Q: What is the target?

A: A bacterial MqsR family toxin from a type II toxin-antitoxin system, possibly just one domain of it. The binder is a nanobody.

Q: Here are the sequences, each numbered sequentially rather than by an antibody scheme.

Target: MEKRKPHYGLDALKMLLLHESTRIVTRSGRLGAAMLGYFDDEAMVSRVIRLVPREFYKSMTTYGNSRIWQDVYRTKDGNVGIYVKLQKSLDGKGVIISFKPLDEEVV

Starting nanobody: QVQLVESGGALVQPGGSLRLSCAASGFTVSKSLMRWYRQAPGKEREWVAGMEGKFNYISYEDSVKGRFTISRDDARNTVYLQMNSLKPEDTAVYYCNVAKKKEYWGQGTQVTVSS

Where is the site?

A: It spans the target's helical residues D11, A12, K14, M15, L16, L18, E42, V45, S46 and I49, plus loop residues H19, S21 and T22. Every structure and effect here is predicted, and none is measured. Each design is compared with the incumbent, the best so far. Mutations are always in the nanobody.

Q: What do L33F and S59T do to the starting design?

A: The modelled interface deteriorates. In CDR1, L33 rests against target L18, while S59 in CDR2 hydrogen-bonds to target D11. Both replacements add bulk, but the variant has no reliable pose, and neither mutation can be blamed alone.

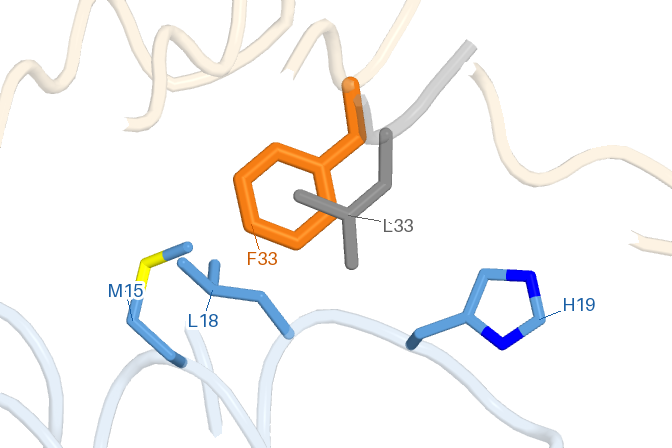
L33F near target M15, L18 and H19, with old side chains gray, new ones orange and target residues blue. Dashes in these pictures mark polar contacts in a single prediction; the text counts only contacts that most of the models share.

Q: And Y57N, in CDR2?

A: Computed binding goes down. The tyrosine lies across target K14, M15, L18 and I49. A short, polar asparagine probably cannot cover that largely greasy patch, though its placement is uncertain.

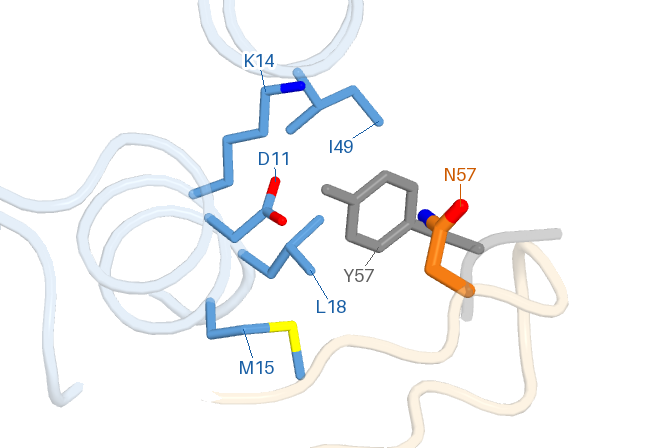
Y57N with target K14, M15, L18 and I49.

Q: How about L33N with A99V?

A: The pair is expected to hurt. A99 in CDR3 touches target H19 and hydrogen-bonds to it through its own backbone. Valine might crowd that bond, or asparagine might suit target L18 poorly; no dependable pose emerges to distinguish them.

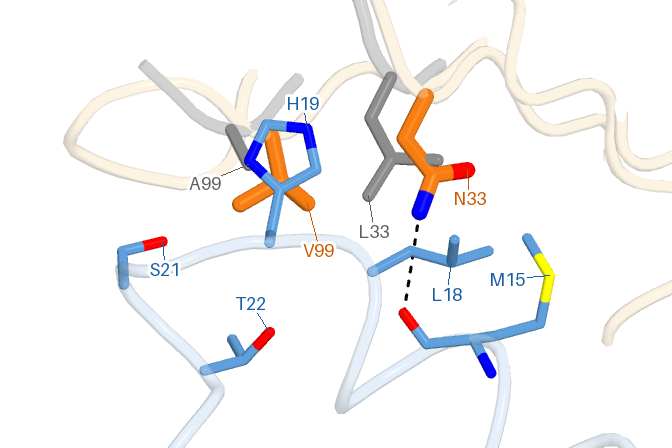
L33N and A99V near target L18 and H19.

Q: What happens with G50I?

A: It is predicted to weaken binding. G50 in CDR2 only grazes target M15. Isoleucine leaves the docking uncertain, suggesting there is little room for a branched side chain.

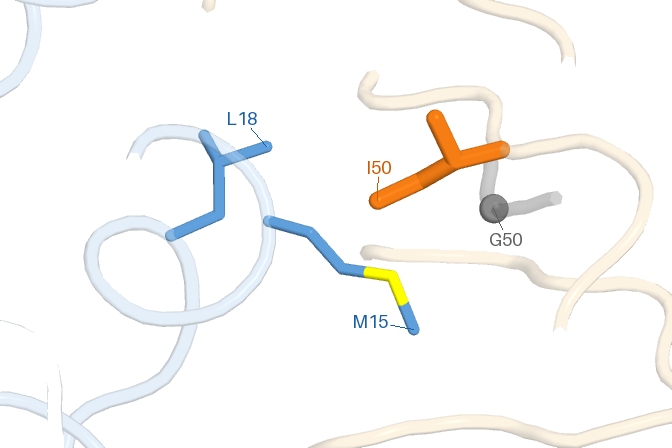
G50I beside target M15 and L18.

Q: And L33V with F55W?

A: The modelled interface improves greatly, making this the incumbent. The smaller V33 still meets target L18. In CDR2, F55 touches target L18, S46 and I49, yet its tryptophan replacement holds no consistent contact. The contacts do not explain the gain, and neither mutation is isolated.

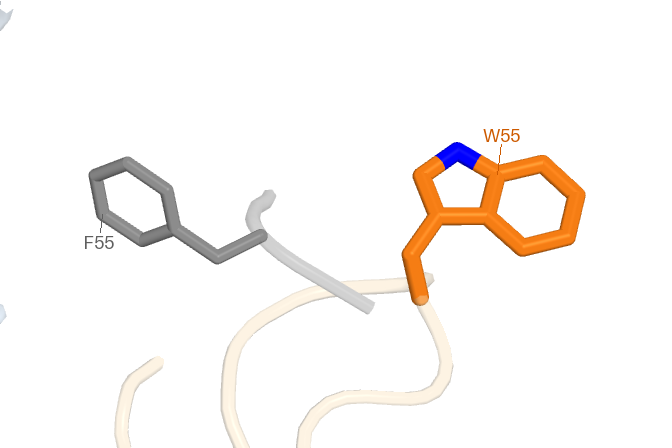
F55W, with the old binder laid onto the new pose and no target residue close enough to draw.

Q: What about G50L with K102R?

A: Computed binding drops steeply. G50 skims target M15, and K102 in CDR3 skims target S21. Arginine keeps the charge while leucine adds considerable bulk, so crowding at 50 is plausible, but the variant cannot be placed reliably.

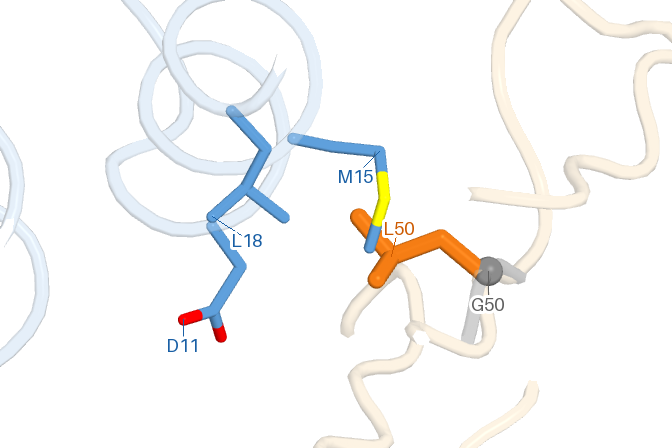
G50L near target M15 and L18, laid onto the incumbent's pose.

Q: How does E52S fare?

A: It is predicted to strengthen binding and is carried forward. E52 in CDR2 presses against target L18, whereas serine just brushes it. Meanwhile, the nanobody's W55 gains a hydrogen bond to the L18 backbone and contact with target S46. Removing a long, charged side chain from beside the leucine may let the tryptophan settle.

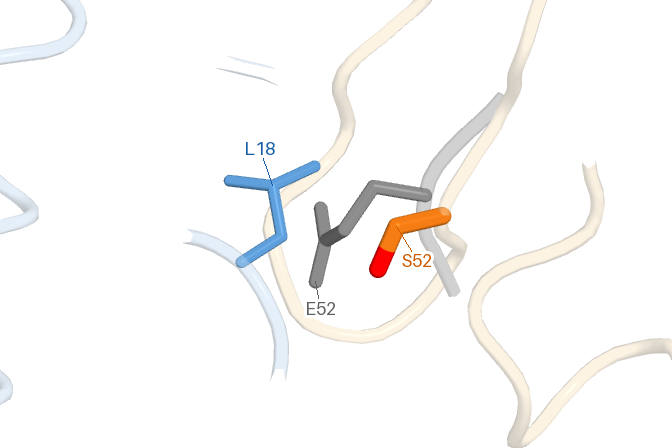
E52S beside target L18.

Q: And R35M, in CDR1?

A: The modelled interface deteriorates badly. R35 lies against target M15 and hydrogen-bonds to both its backbone and target T22. Methionine offers a greasy chain but cannot donate those bonds, which probably explains why no convincing pose remains.

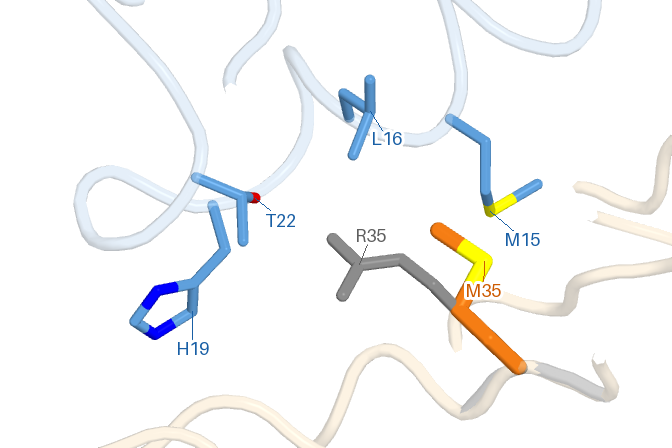
R35M near target M15 and T22, laid onto the incumbent's pose.

Q: What do W55V and S59V do?

A: They are expected to hurt severely. Besides its bond to target L18, W55 covers that residue, E42, V45 and S46. Valines can supply neither this bond nor the one from S59 to target D11. The pose becomes uncertain, and either loss could matter.

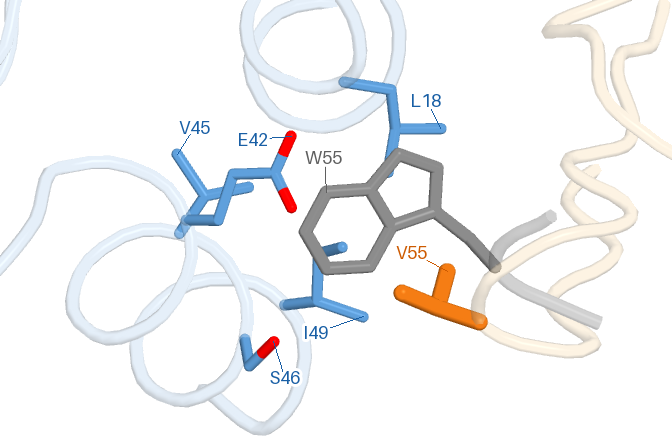
W55V with target L18, E42, V45 and S46.

Q: And W55D with Y57F?

A: Computed binding goes down. F57 keeps the tyrosine's contacts, but D55 only touches target L18, losing the hydrogen bond and broader coverage. That points tentatively to position 55. Extra contact between S59 and target D11, and the nanobody's D62 no longer sitting near that like charge, do not compensate.

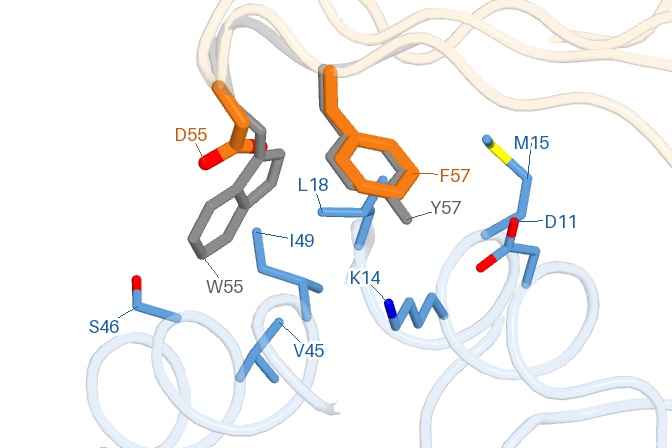
W55D and Y57F with target K14, M15, L18 and I49.

Q: What about V33L with G50I?

A: Together they are predicted to weaken binding greatly. Both enlarge residues facing the target, at L18 and M15 respectively, and no trustworthy pose results. G50I is already unfavorable alone, so the cost of restoring leucine is unknown.

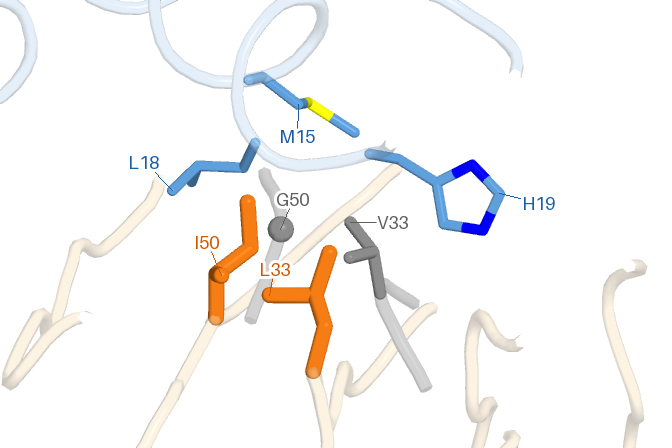
V33L and G50I near target M15 and L18.

Q: How do G50V and Y57G fare?

A: The modelled interface deteriorates sharply. Valine adds bulk near target M15, while glycine removes the ring covering it and target K14, L18 and I49. The docking is unresolved, but added volume at one position evidently fails to offset its removal at the other.

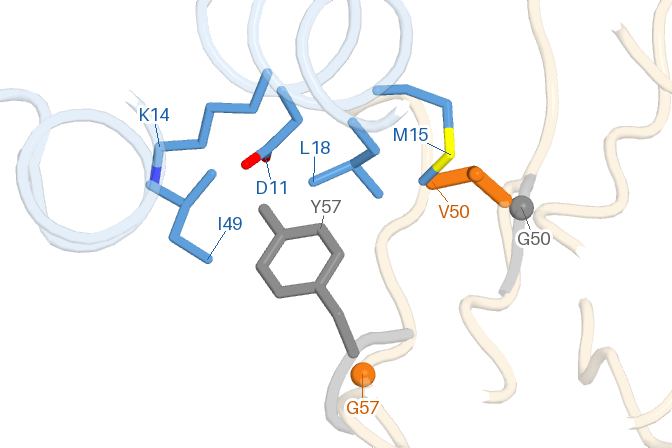
G50V and Y57G near target M15, L18 and I49, laid onto the incumbent's pose.

Q: And R35K with S59Y?

A: Computed binding falls a long way, with no credible pose. Lysine keeps the charge but may not bridge target M15 and T22 as arginine's branched tip does. Tyrosine keeps a hydroxyl but may overshoot target D11.

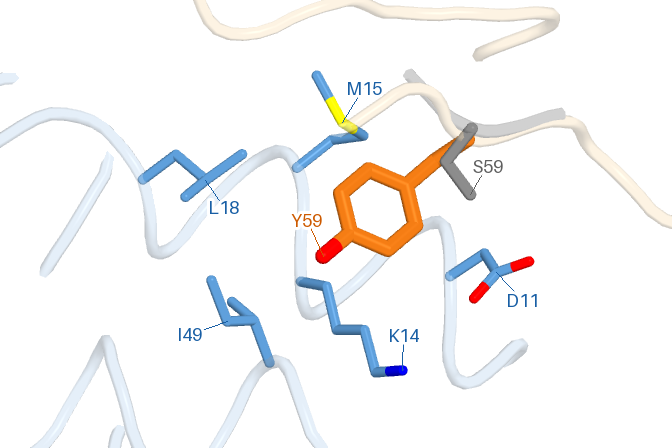
S59Y near target D11, K14 and M15.

Q: What happens with V33P and A99Y?

A: They are expected to hurt greatly. Proline constrains the backbone facing target L18, and tyrosine puts a large ring where alanine fits against target H19. Either could disturb the fit; the new contacts cannot be determined.

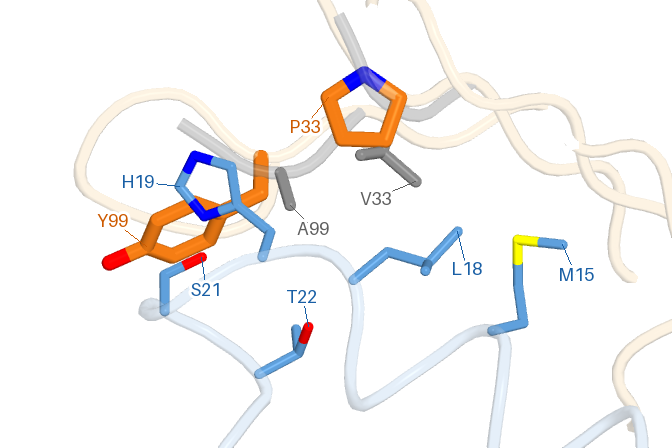
V33P and A99Y near target L18 and H19, laid onto the incumbent's pose.

Q: And S59M on its own?

A: Computed binding goes down sharply. Methionine touches target D11, K14 and M15 but gives up serine's hydrogen bond. The nanobody's Y57 gains a bond to the target's I49 backbone while losing K14, M15 and L18. The longer side chain apparently displaces its neighbor, so added contact at one position can cost more elsewhere.

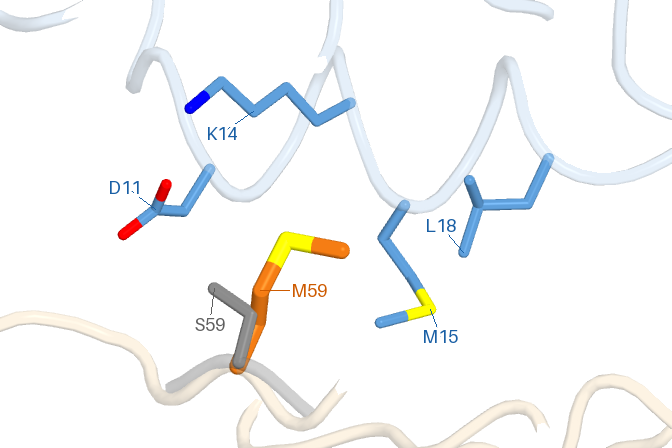
S59M with target D11, K14 and M15.

Q: What about V33I with S52R?

A: The modelled interface deteriorates heavily. Both positions face target L18, and both grow. Arginine returns a long, charged chain to 52 and might obstruct the nanobody's W55, although the pose is too uncertain to confirm that.

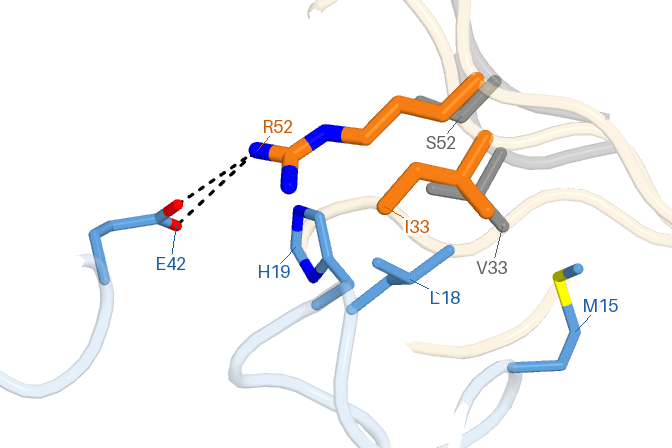
V33I and S52R near target L18 and E42.

Q: And R35W with S52I?

A: A large weakening of binding is predicted, without a settled pose. Tryptophan is unlikely to reproduce arginine's bonds to target M15 and T22, and isoleucine adds bulk where serine lightly meets target L18.

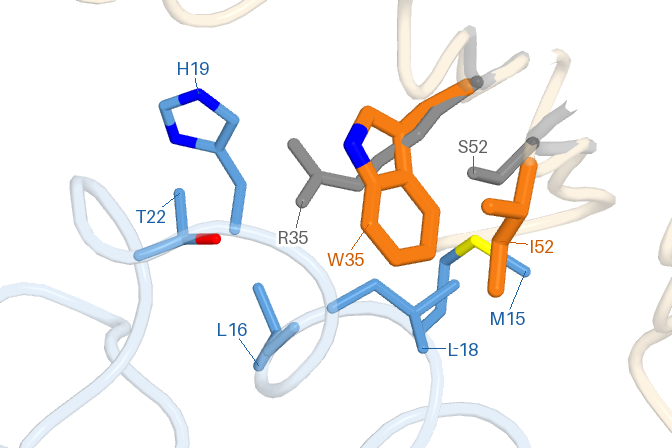
R35W and S52I near target M15, L18 and T22, laid onto the incumbent's pose.

Q: How do G50D and S52G fare?

A: Computed binding plunges. Aspartate brings a charge beside hydrophobic target M15, while glycine removes the side chain near target L18 and may loosen CDR2. With no reliable placement, their effects stay entangled.

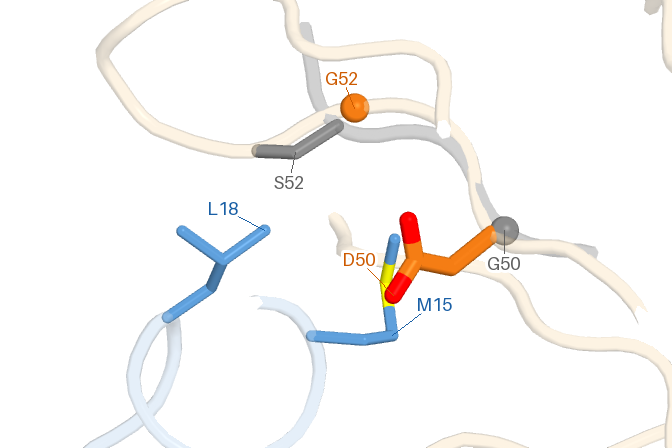
G50D and S52G near target M15 and L18, laid onto the incumbent's pose.

Q: And M34I with K101S?

A: The modelled interface improves, and both are kept. Position 34 in CDR1 has no persistent target contact either way, and 101 in CDR3 only grazes target S21 before and after. These contacts offer no explanation, and the credit cannot be divided.

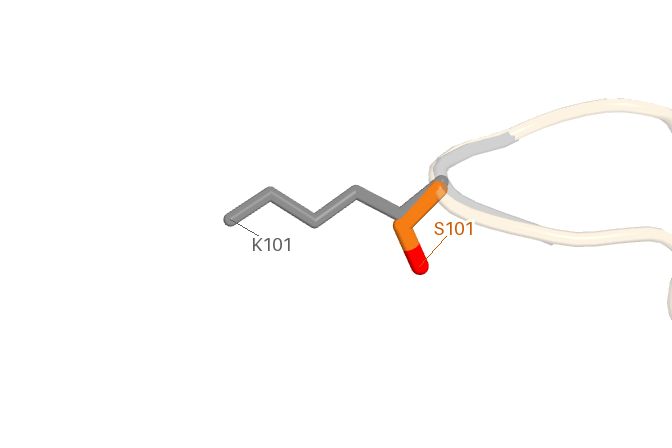
K101S, with no target residue close enough to draw.

Q: Which design is best overall?

A: The one carrying L33V, M34I, E52S, F55W and K101S. It has a confidently modelled interface and is predicted to bind far better than the start.

Its sequence: QVQLVESGGALVQPGGSLRLSCAASGFTVSKSVIRWYRQAPGKEREWVAGMSGKWNYISYEDSVKGRFTISRDDARNTVYLQMNSLKPEDTAVYYCNVAKSKEYWGQGTQVTVSS

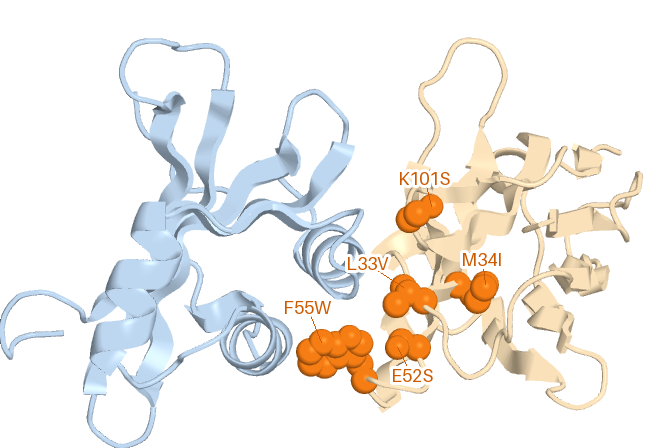
The final complex, with the target pale blue, the binder pale orange and side chains differing from the start as orange spheres.

Q: What does this target want from a binder?

A: The predictions favor aromatic cover over the target's M15 and L18 region, from the nanobody's W55 and Y57, with compact V33 and S52 alongside and glycine at 50. They also favor well-placed hydrogen bonds: R35 to the target's M15 backbone and T22, W55 to its L18 backbone, and a small S59 to its D11. In CDR3, the backbones of A99 and K100 bond to target H19 and S21.

The nanobody's W47 covers target D11, A12 and M15, while its K54 and K65 form salt bridges with target E42 and D11, though none of these is varied. The predictions argue against bulk at 50 or 59, losing the ring at 57, and replacing R35. On weaker evidence from paired mutations, they also disfavor shrinking W55 or enlarging 52 or 99.